The target is an MmcQ/YjbR family DNA-binding protein from an unclassified Mumia, possibly just one domain of it.

Target sequence: MAVIDDVRSLGSELERSYEVYVRGRLKFRVKQIVYVAFSLDERVMGFGFPKEERAGLVASAPNTFHLPSESDMRFSWVHADLAALDPREARELVVDAWRMVVPQKVSRAYDLIHPHGPG

Starting nanobody, numbered sequentially: QVQLQESGGGLVAAGGSLRLSCAASGNNLSIIDGGWYRQAPGKERELVASIDWFGETEYADSVKGRFTISRDNAKNTVYLAMASLKPEDTAVYYCAAEVVISGSGPGDLLFGIDYWGQGTQVTVSS

Predicted starting complex, target first:
Amino acid sequence: MAVIDDVRSLGSELERSYEVYVRGRLKFRVKQIVYVAFSLDERVMGFGFPKEERAGLVASAPNTFHLPSESDMRFSWVHADLAALDPREARELVVDAWRMVVPQKVSRAYDLIHPHGPG
Amino acid sequence: QVQLQESGGGLVAAGGSLRLSCAASGNNLSIIDGGWYRQAPGKERELVASIDWFGETEYADSVKGRFTISRDNAKNTVYLAMASLKPEDTAVYYCAAEVVISGSGPGDLLFGIDYWGQGTQVTVSS
Repeated sequence: MAVIDDVRSLGSELERSYEVYVRGRLKFRVKQIVYVAFSLDERVMGFGFPKEERAGLVASAPNTFHLPSESDMRFSWVHADLAALDPREARELVVDAWRMVVPQKVSRAYDLIHPHGPG
Repeated sequence: QVQLQESGGGLVAAGGSLRLSCAASGNNLSIIDGGWYRQAPGKERELVASIDWFGETEYADSVKGRFTISRDNAKNTVYLAMASLKPEDTAVYYCAAEVVISGSGPGDLLFGIDYWGQGTQVTVSS
């Protein structure tokens, strides 16, 4: 079962990434792009995810993954209950969301340093 | 381009109620975190209530049980229902929200910027 502390360090360790709290809620950003956001109680993680693939993700584990509200479907975004993830799954989701917001050369540099993923 | 417009302030008798609204104007946007702050003369601005993208709320102790924050995602609007108002609630109330906007980059990424409204006066008479 994942908790926010399984992914928290990635928010500052991934290249170009930083953490910010807004009204008590933690977010990971590159420049002004929010690629991960947490609920106030830190049990729900929102993360960047391709719009074309998210219906399949939710269908594969509907107790874990949830679509955003109807008005927010325009964004490449999904919600997950952290407790329903393994810590490695949670870290992989964060890294993959980060890949969407950095240049390919930055993403590929990460692969050279982490050939087996985020651990 | 994004503006937060507060409405619903005014003069009300003690024990009365008001409902504040904060609407975000613009295209292809959502409020992800919203909050109401207040500032009385000679005091620092304080967070009164907040609501996140996931619907979780937080309140200042001074307003718990009397105020309710809510949101309507389709209207990009955050509300503050204020009941059992006291003279101590007299202040300028400000809406603030982190707004995400799609379309500046590939894949409808979430560009998050924090915006503030101009404020609306709430005056509670004894």

All structures and binding outcomes here are computational estimates, and none has been measured.

## Variant 1

What does D33W/G35W/G107N do to the starting nanobody?

Prediction: Affinity is expected to fall sharply, and no reliable complex emerges. In the parent sequence, CDR1's Asp33 forms a salt bridge with target Lys27, Gly35 grazes target Arg23, and CDR3's Gly107 hydrogen-bonds through its backbone to target Ser76. Lost charge pairing and added bulk are both plausible causes, but cannot be separated here.

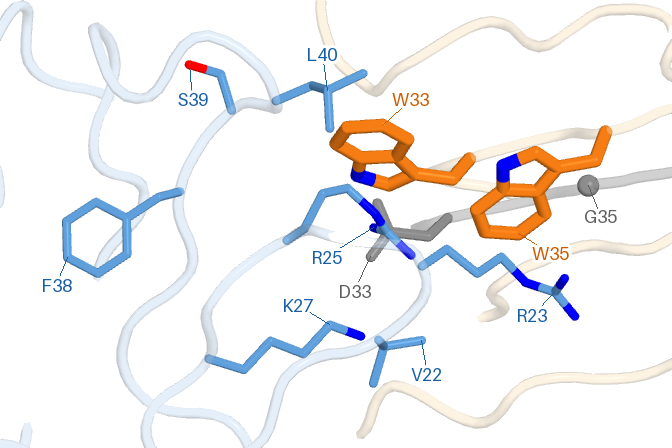
D33W and G35W near target Arg23, Arg25 and Lys27, with old side chains gray, new ones orange and target residues blue. Only one of the repeated predictions is pictured each time, with dashes for its possible hydrogen bonds; the text follows the consensus of the predictions, so the two can differ.

## Variant 2

How does G34A/I101T/F111R compare with the parent sequence?

Prediction: It scores about level and is not kept. Binder positions 34 and 101 only brush target Arg23 and Phe75, respectively, before and after. In CDR3, Phe111 lies against target Ile33, whereas Arg111 hydrogen-bonds to target Gln32, so a polar contact may be compensating for a hydrophobic one.

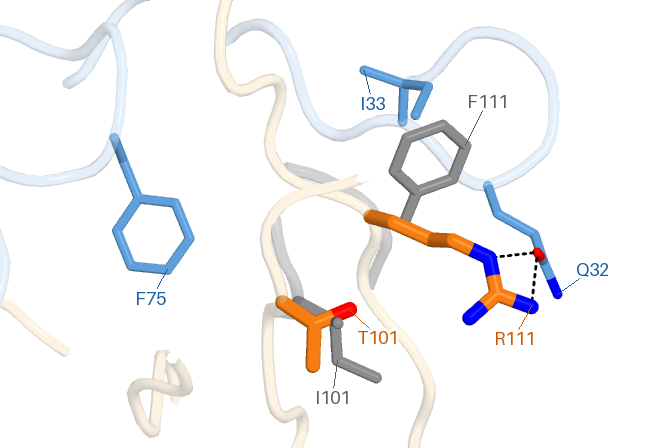
F111R and I101T with target Gln32, Ile33 and Phe75.

## Variant 3

What follows from I51F/F54D/G107H?

Prediction: The calculation strongly disfavors it and finds no dependable pose. CDR2's Phe54 normally nestles among target Ala37, Phe38, Ser39, Val44, Gly46 and His79, a largely nonpolar site likely to suit aspartate poorly. Enlarging binder Ile51, which skims target Arg25, or replacing the flexible Gly107 could also contribute.

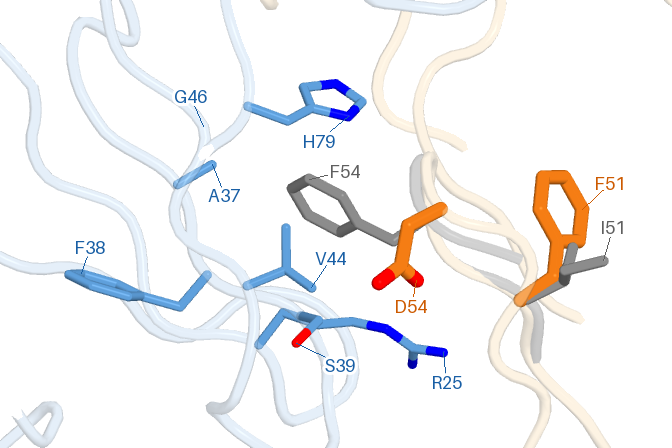
F54D and I51F with target residues including Arg25, Phe38, Val44 and His79.

## Variant 4

What does G34A do alone?

Prediction: Computed affinity is essentially unchanged, and the parent sequence stays. Like glycine, alanine at this CDR1 position hardly reaches target Arg23. The extra methyl group appears to fit without adding anything useful.

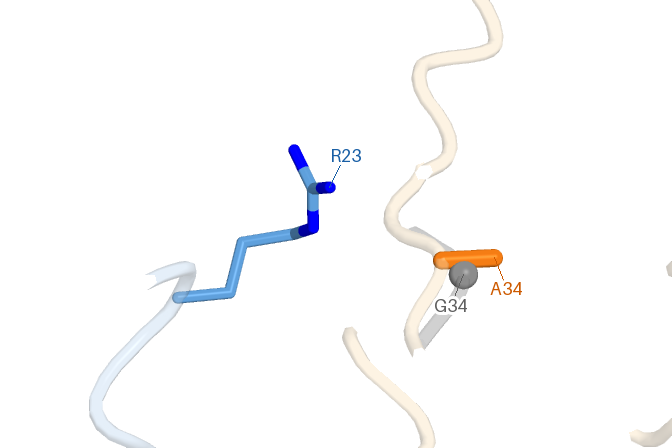
G34A beside target Arg23.

## Variant 5

How does the nanobody respond to N28Q/I32E/I51Q?

Prediction: It scores far below the parent sequence, with no trustworthy binding geometry. Binder Asn28 and Ile51 have only glancing contacts, the former with target Arg74 and Phe75, while Ile32 rests on target Lys27. Glutamate might seem a good partner for lysine, but replacing two isoleucines with polar residues may unsettle the binder's loops.

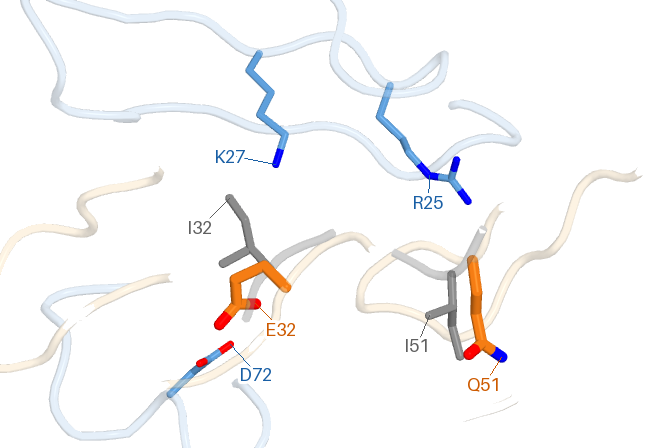
I32E and I51Q with target Arg25, Lys27 and Asp72.

## Variant 6

What is the effect of I101M/F111Y/D114W, all in CDR3?

Prediction: Modelled affinity is much lower, and the binder cannot be placed reliably. Tryptophan cannot reproduce the salt bridge from binder Asp114 to target Arg23, making it a reasonable suspect. However, Tyr111 also adds a hydroxyl to the ring that sits on target Ile33, and Met101 alters a marginal contact with target Phe75.

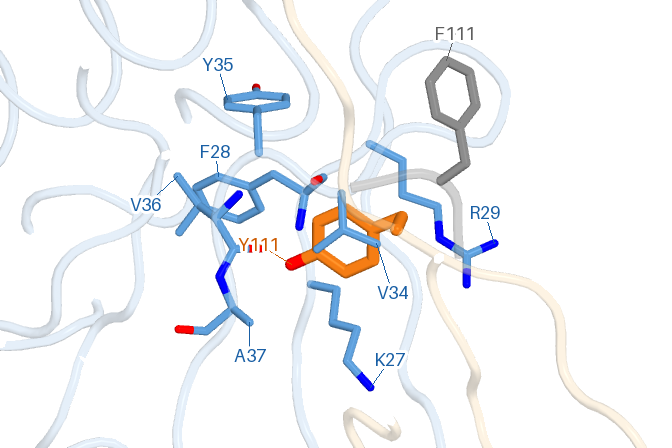
F111Y laid onto the parent's pose, with target residues including Lys27, Arg29 and Val34.

## Variant 7

Where does E56I/L109I/G112I rank?

Prediction: It scores far below the parent sequence. In CDR2, Ile56 removes a like-charge pairing with target Asp41 and touches target Leu40, but loses Glu56's hydrogen bonds to target Arg25 and the Asp41 backbone. In CDR3, Ile109 keeps Leu109's contact with target Ile33 but no longer reaches target Met100 and Val101. Ile112 retains the backbone bond to target Gln32 and adds contact with target Val34. Binder Glu98, Ser102 and Gly107 also lose contacts, suggesting that CDR3 sits less well.

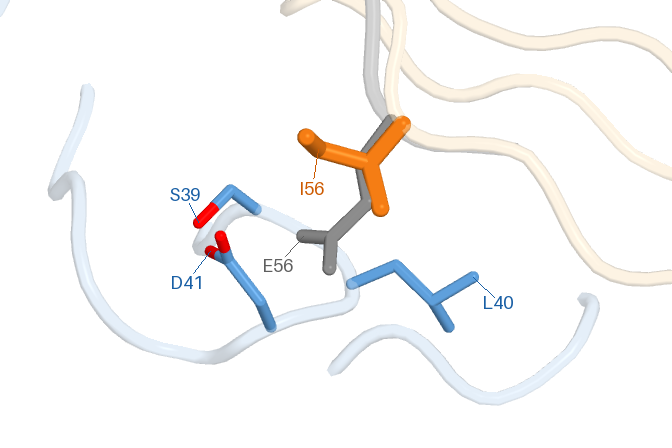
E56I with target Ser39, Leu40 and Asp41.

## Variant 8

What happens with S50E/F54H/S102A?

Prediction: Computed affinity falls steeply. In CDR2, Glu50 replaces serine's hydrogen bond to target Arg25 with salt bridges to target Arg23 and Arg25. Binder Asp33 also engages Arg25, but Asp52 loses it, so the acids may be competing. His54 keeps only target Val44 from phenylalanine's pocket, Ala102 nearly lets go of target Phe75, and binder Trp53 loses its bond to target Asp72. The new salt bridges apparently cannot offset these losses.

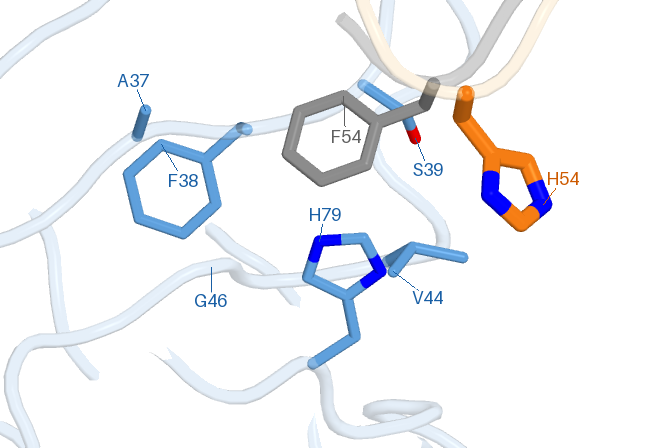
F54H with target residues including Phe38, Val44 and His79.

## Variant 9

How does S30K, in CDR1, fare?

Prediction: The calculation disfavors it. Ser30 hydrogen-bonds to target Asp72 and Arg74. Lys30 forms a salt bridge with Asp72 and still touches target Phe75, but gives up the Arg74 bond. That loss, or a positive charge near the arginine, may outweigh both the bridge and a new contact between binder Leu47 and target Arg23.

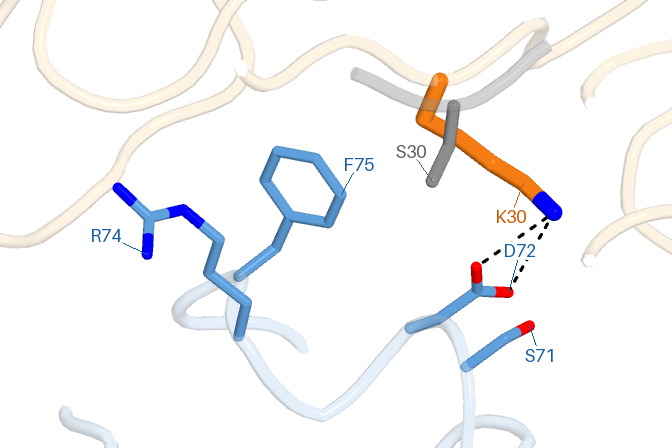
S30K with target Ser71, Asp72, Arg74 and Phe75.

## Variant 10

What does the charge reversal D33R do?

Prediction: Expected affinity is far lower, and no credible pose is found. The mutation removes the salt bridge to target Lys27 and puts a long, positive side chain near a basic stretch of the target. Repulsion and crowding could both matter, and losing Asp33 may help explain variant 1.

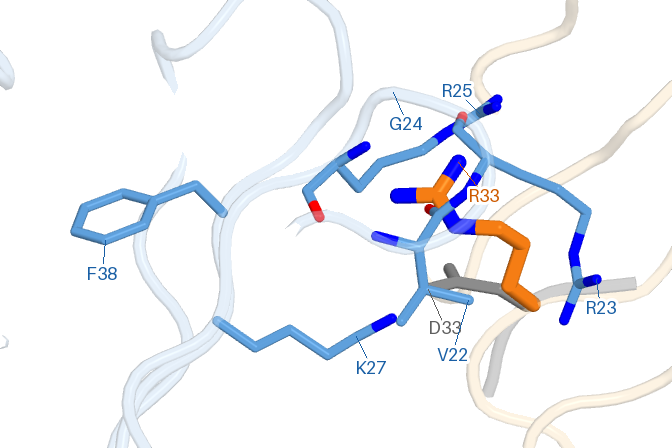
D33R laid onto the parent's pose, near target Arg23, Arg25 and Lys27.

## Variant 11

What comes of S102F, in CDR3?

Prediction: It scores below the parent sequence. Serine already touches target Phe75, and phenylalanine extends the contact to target Arg74. Aromatic rings can pair well with both residues, so the contacts alone do not explain the decline.

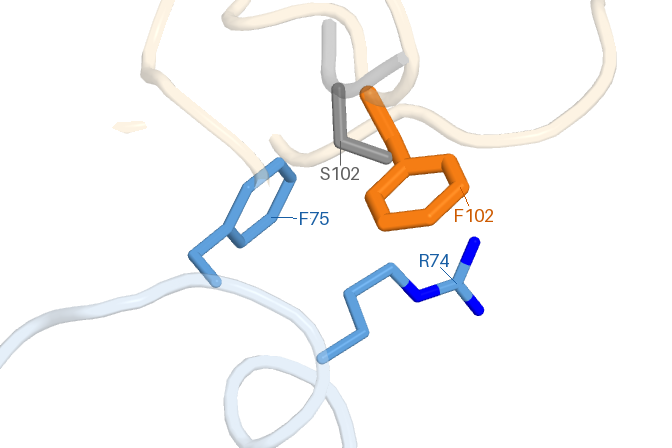
S102F with target Arg74 and Phe75.

## Variant 12

And S102W, at the same position?

Prediction: Modelled affinity is lower here too. Trp102 lies against target Arg74 and Phe75, and binder Leu47 gains contact with target Arg23. With both aromatics disfavored, the position seems to prefer a small polar residue, perhaps because a ring constrains the loop.

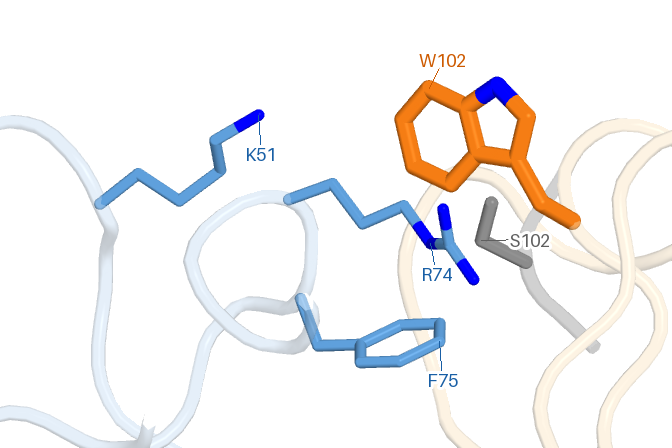
S102W with target Lys51, Arg74 and Phe75.

## Variant 13

What changes with D114E, in CDR3?

Prediction: Computed affinity rises, and this becomes the parent sequence. Glutamate preserves the salt bridge to target Arg23 with a longer side chain. That arginine also gains a hydrogen bond from the binder's Asp33 backbone and contact with framework Leu47. The extra reach may let it settle better, although the Leu47 contact also appears in disfavored variants.

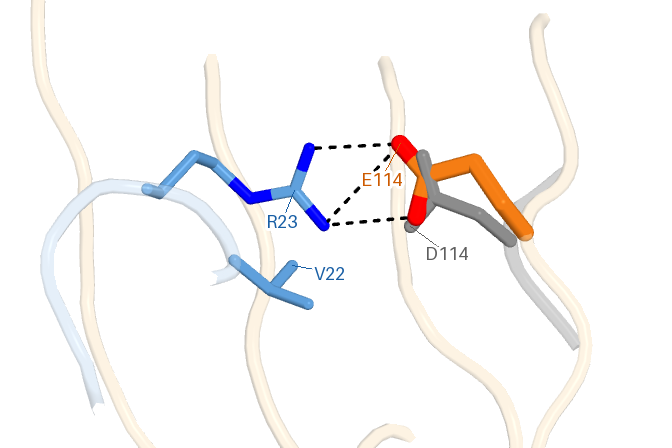
D114E with target Val22 and Arg23.

## Variant 14

How does D33Y affect this parent sequence?

Prediction: It is heavily disfavored by the calculation, which yields no convincing complex. Binder Asp33 now touches target Val22 and forms salt bridges with target Arg23 and Lys27. Tyrosine, like tryptophan and arginine, is bulkier and lacks the negative charge, so a compact acid seems important here.

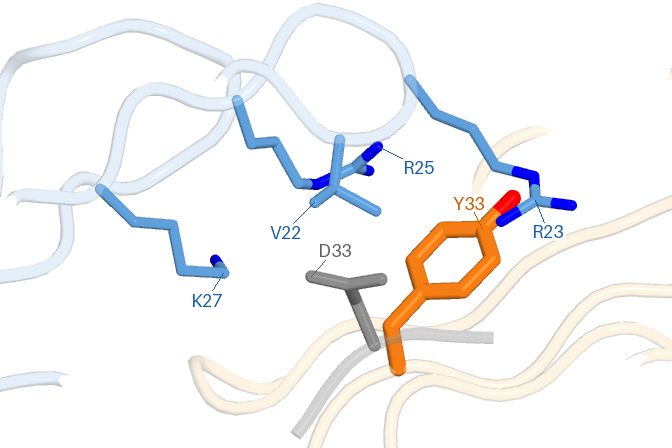
D33Y with target Val22, Arg23, Arg25 and Lys27.

## Variant 15

What does L110I do in CDR3?

Prediction: Expected affinity falls, and leucine stays. Both isomers make a backbone hydrogen bond with target Val34 and sit against target Val34, Phe75 and Trp77. Elsewhere, binder Glu56 gains contact with target Leu40, while binder Asp33 loses its backbone bond to target Arg23. These small shifts offer no clear explanation.

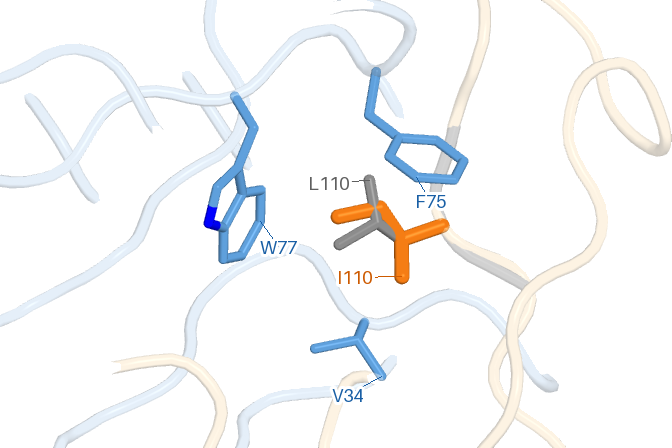
L110I with target Val34, Phe75 and Trp77.

## Variant 16

What about the combination S30N/W53E/L110I?

Prediction: It scores above the parent sequence and replaces it, with all three mutations carried forward. Asn30 keeps serine's hydrogen bond to target Arg74 and contact with target Phe75, while exchanging the bond to target Asp72 for one to the target's Ser71 backbone. In CDR2, Glu53 gives up tryptophan's bond to Asp72 and sits near that like charge, but hydrogen-bonds to target Trp77 and His79. Ile110 keeps leucine's partners.

Since L110I alone is disfavored, the gain probably comes from S30N, W53E or the way the mutations combine.

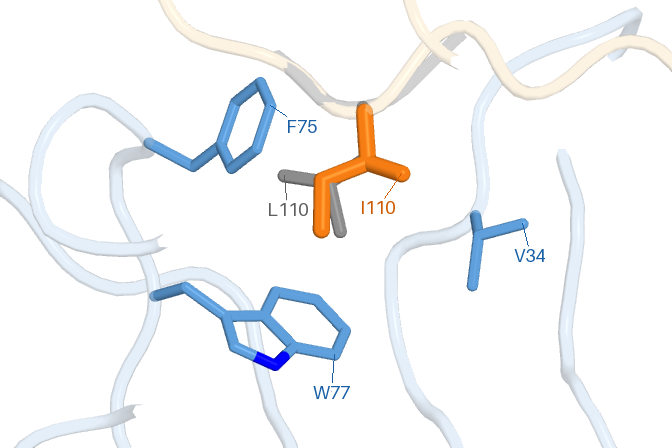
L110I with target Val34, Phe75 and Trp77.

## Variant 17

What is the result of S50D?

Prediction: Modelled affinity falls a long way, leaving no reliable pose. Binder Ser50 touches target Arg23 and hydrogen-bonds to target Arg25, so an acid looks complementary. Yet binder Asp52 already pairs with Arg25, and another carboxylate may crowd or repel it. The result with Glu50 in variant 8 is consistent with this reading.

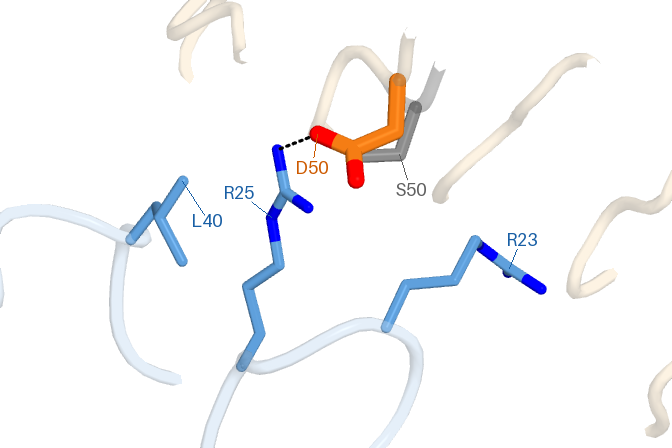
S50D with target Arg23, Arg25 and Leu40.

## Variant 18

How does F54L compare?

Prediction: Computed affinity is much lower. Leu54 retains target Val44 and His79 but loses Ala37, Phe38, Ser39, Met45 and Gly46. Binder Tyr37 also loses its hydrogen bond to target Arg23, and binder Glu53 no longer rests on target Trp77. Hydrophobicity alone seems insufficient, as the pocket apparently needs phenylalanine's broad ring.

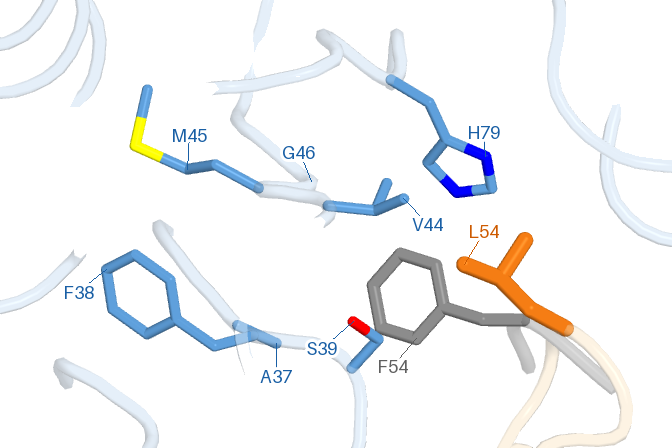
F54L with target residues including Phe38, Val44, Met45 and His79.

## What the predictions favor

The best design is variant 16, which carries S30N/W53E/L110I/D114E. Its predicted affinity is higher than the starting nanobody's, and its interface is modelled with confidence.

Final sequence: QVQLQESGGGLVAAGGSLRLSCAASGNNLNIIDGGWYRQAPGKERELVASIDEFGETEYADSVKGRFTISRDNAKNTVYLAMASLKPEDTAVYYCAAEVVISGSGPGDLIFGIEYWGQGTQVTVSS

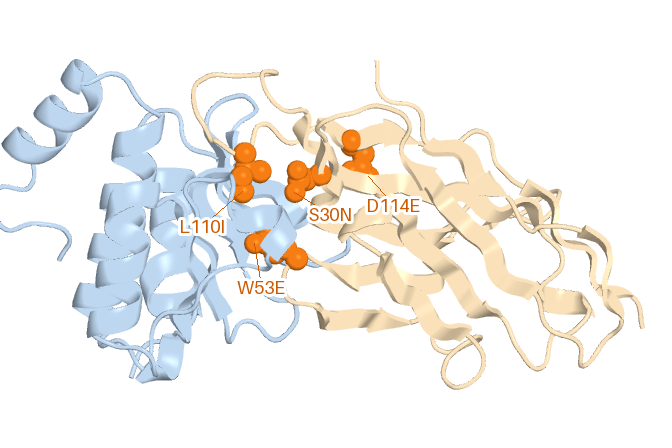
The final complex, with the target pale blue, the binder pale orange and side chains that differ from the start as orange spheres.

The predictions favor well-placed acids against the target's basic strand residues. Binder Asp33 meets Lys27, Glu114 meets Arg23, Asp52 meets Arg25, and Glu98 meets Lys27 and Arg29. Binder position 50, next to the same arginines, does best as neutral serine.

Binder position 54 favors phenylalanine in the pocket around target Phe38, Val44 and His79. In CDR3, aliphatic residues at 109 and 110 cover target Ile33, Val34, Phe75 and Trp77, alongside backbone hydrogen bonds to target Gln32, Val34 and Ser76, although these positions are less thoroughly tested. Near target Arg74, small polar residues suit binder positions 30 and 102, and Asn30 is favored in combination with Glu53 and Ile110.

The calculations argue against bulky replacements for binder Asp33, an acid at 50, smaller residues at 54, lysine at 30 and aromatics at 102. An added salt bridge or wider contact does not by itself raise predicted affinity.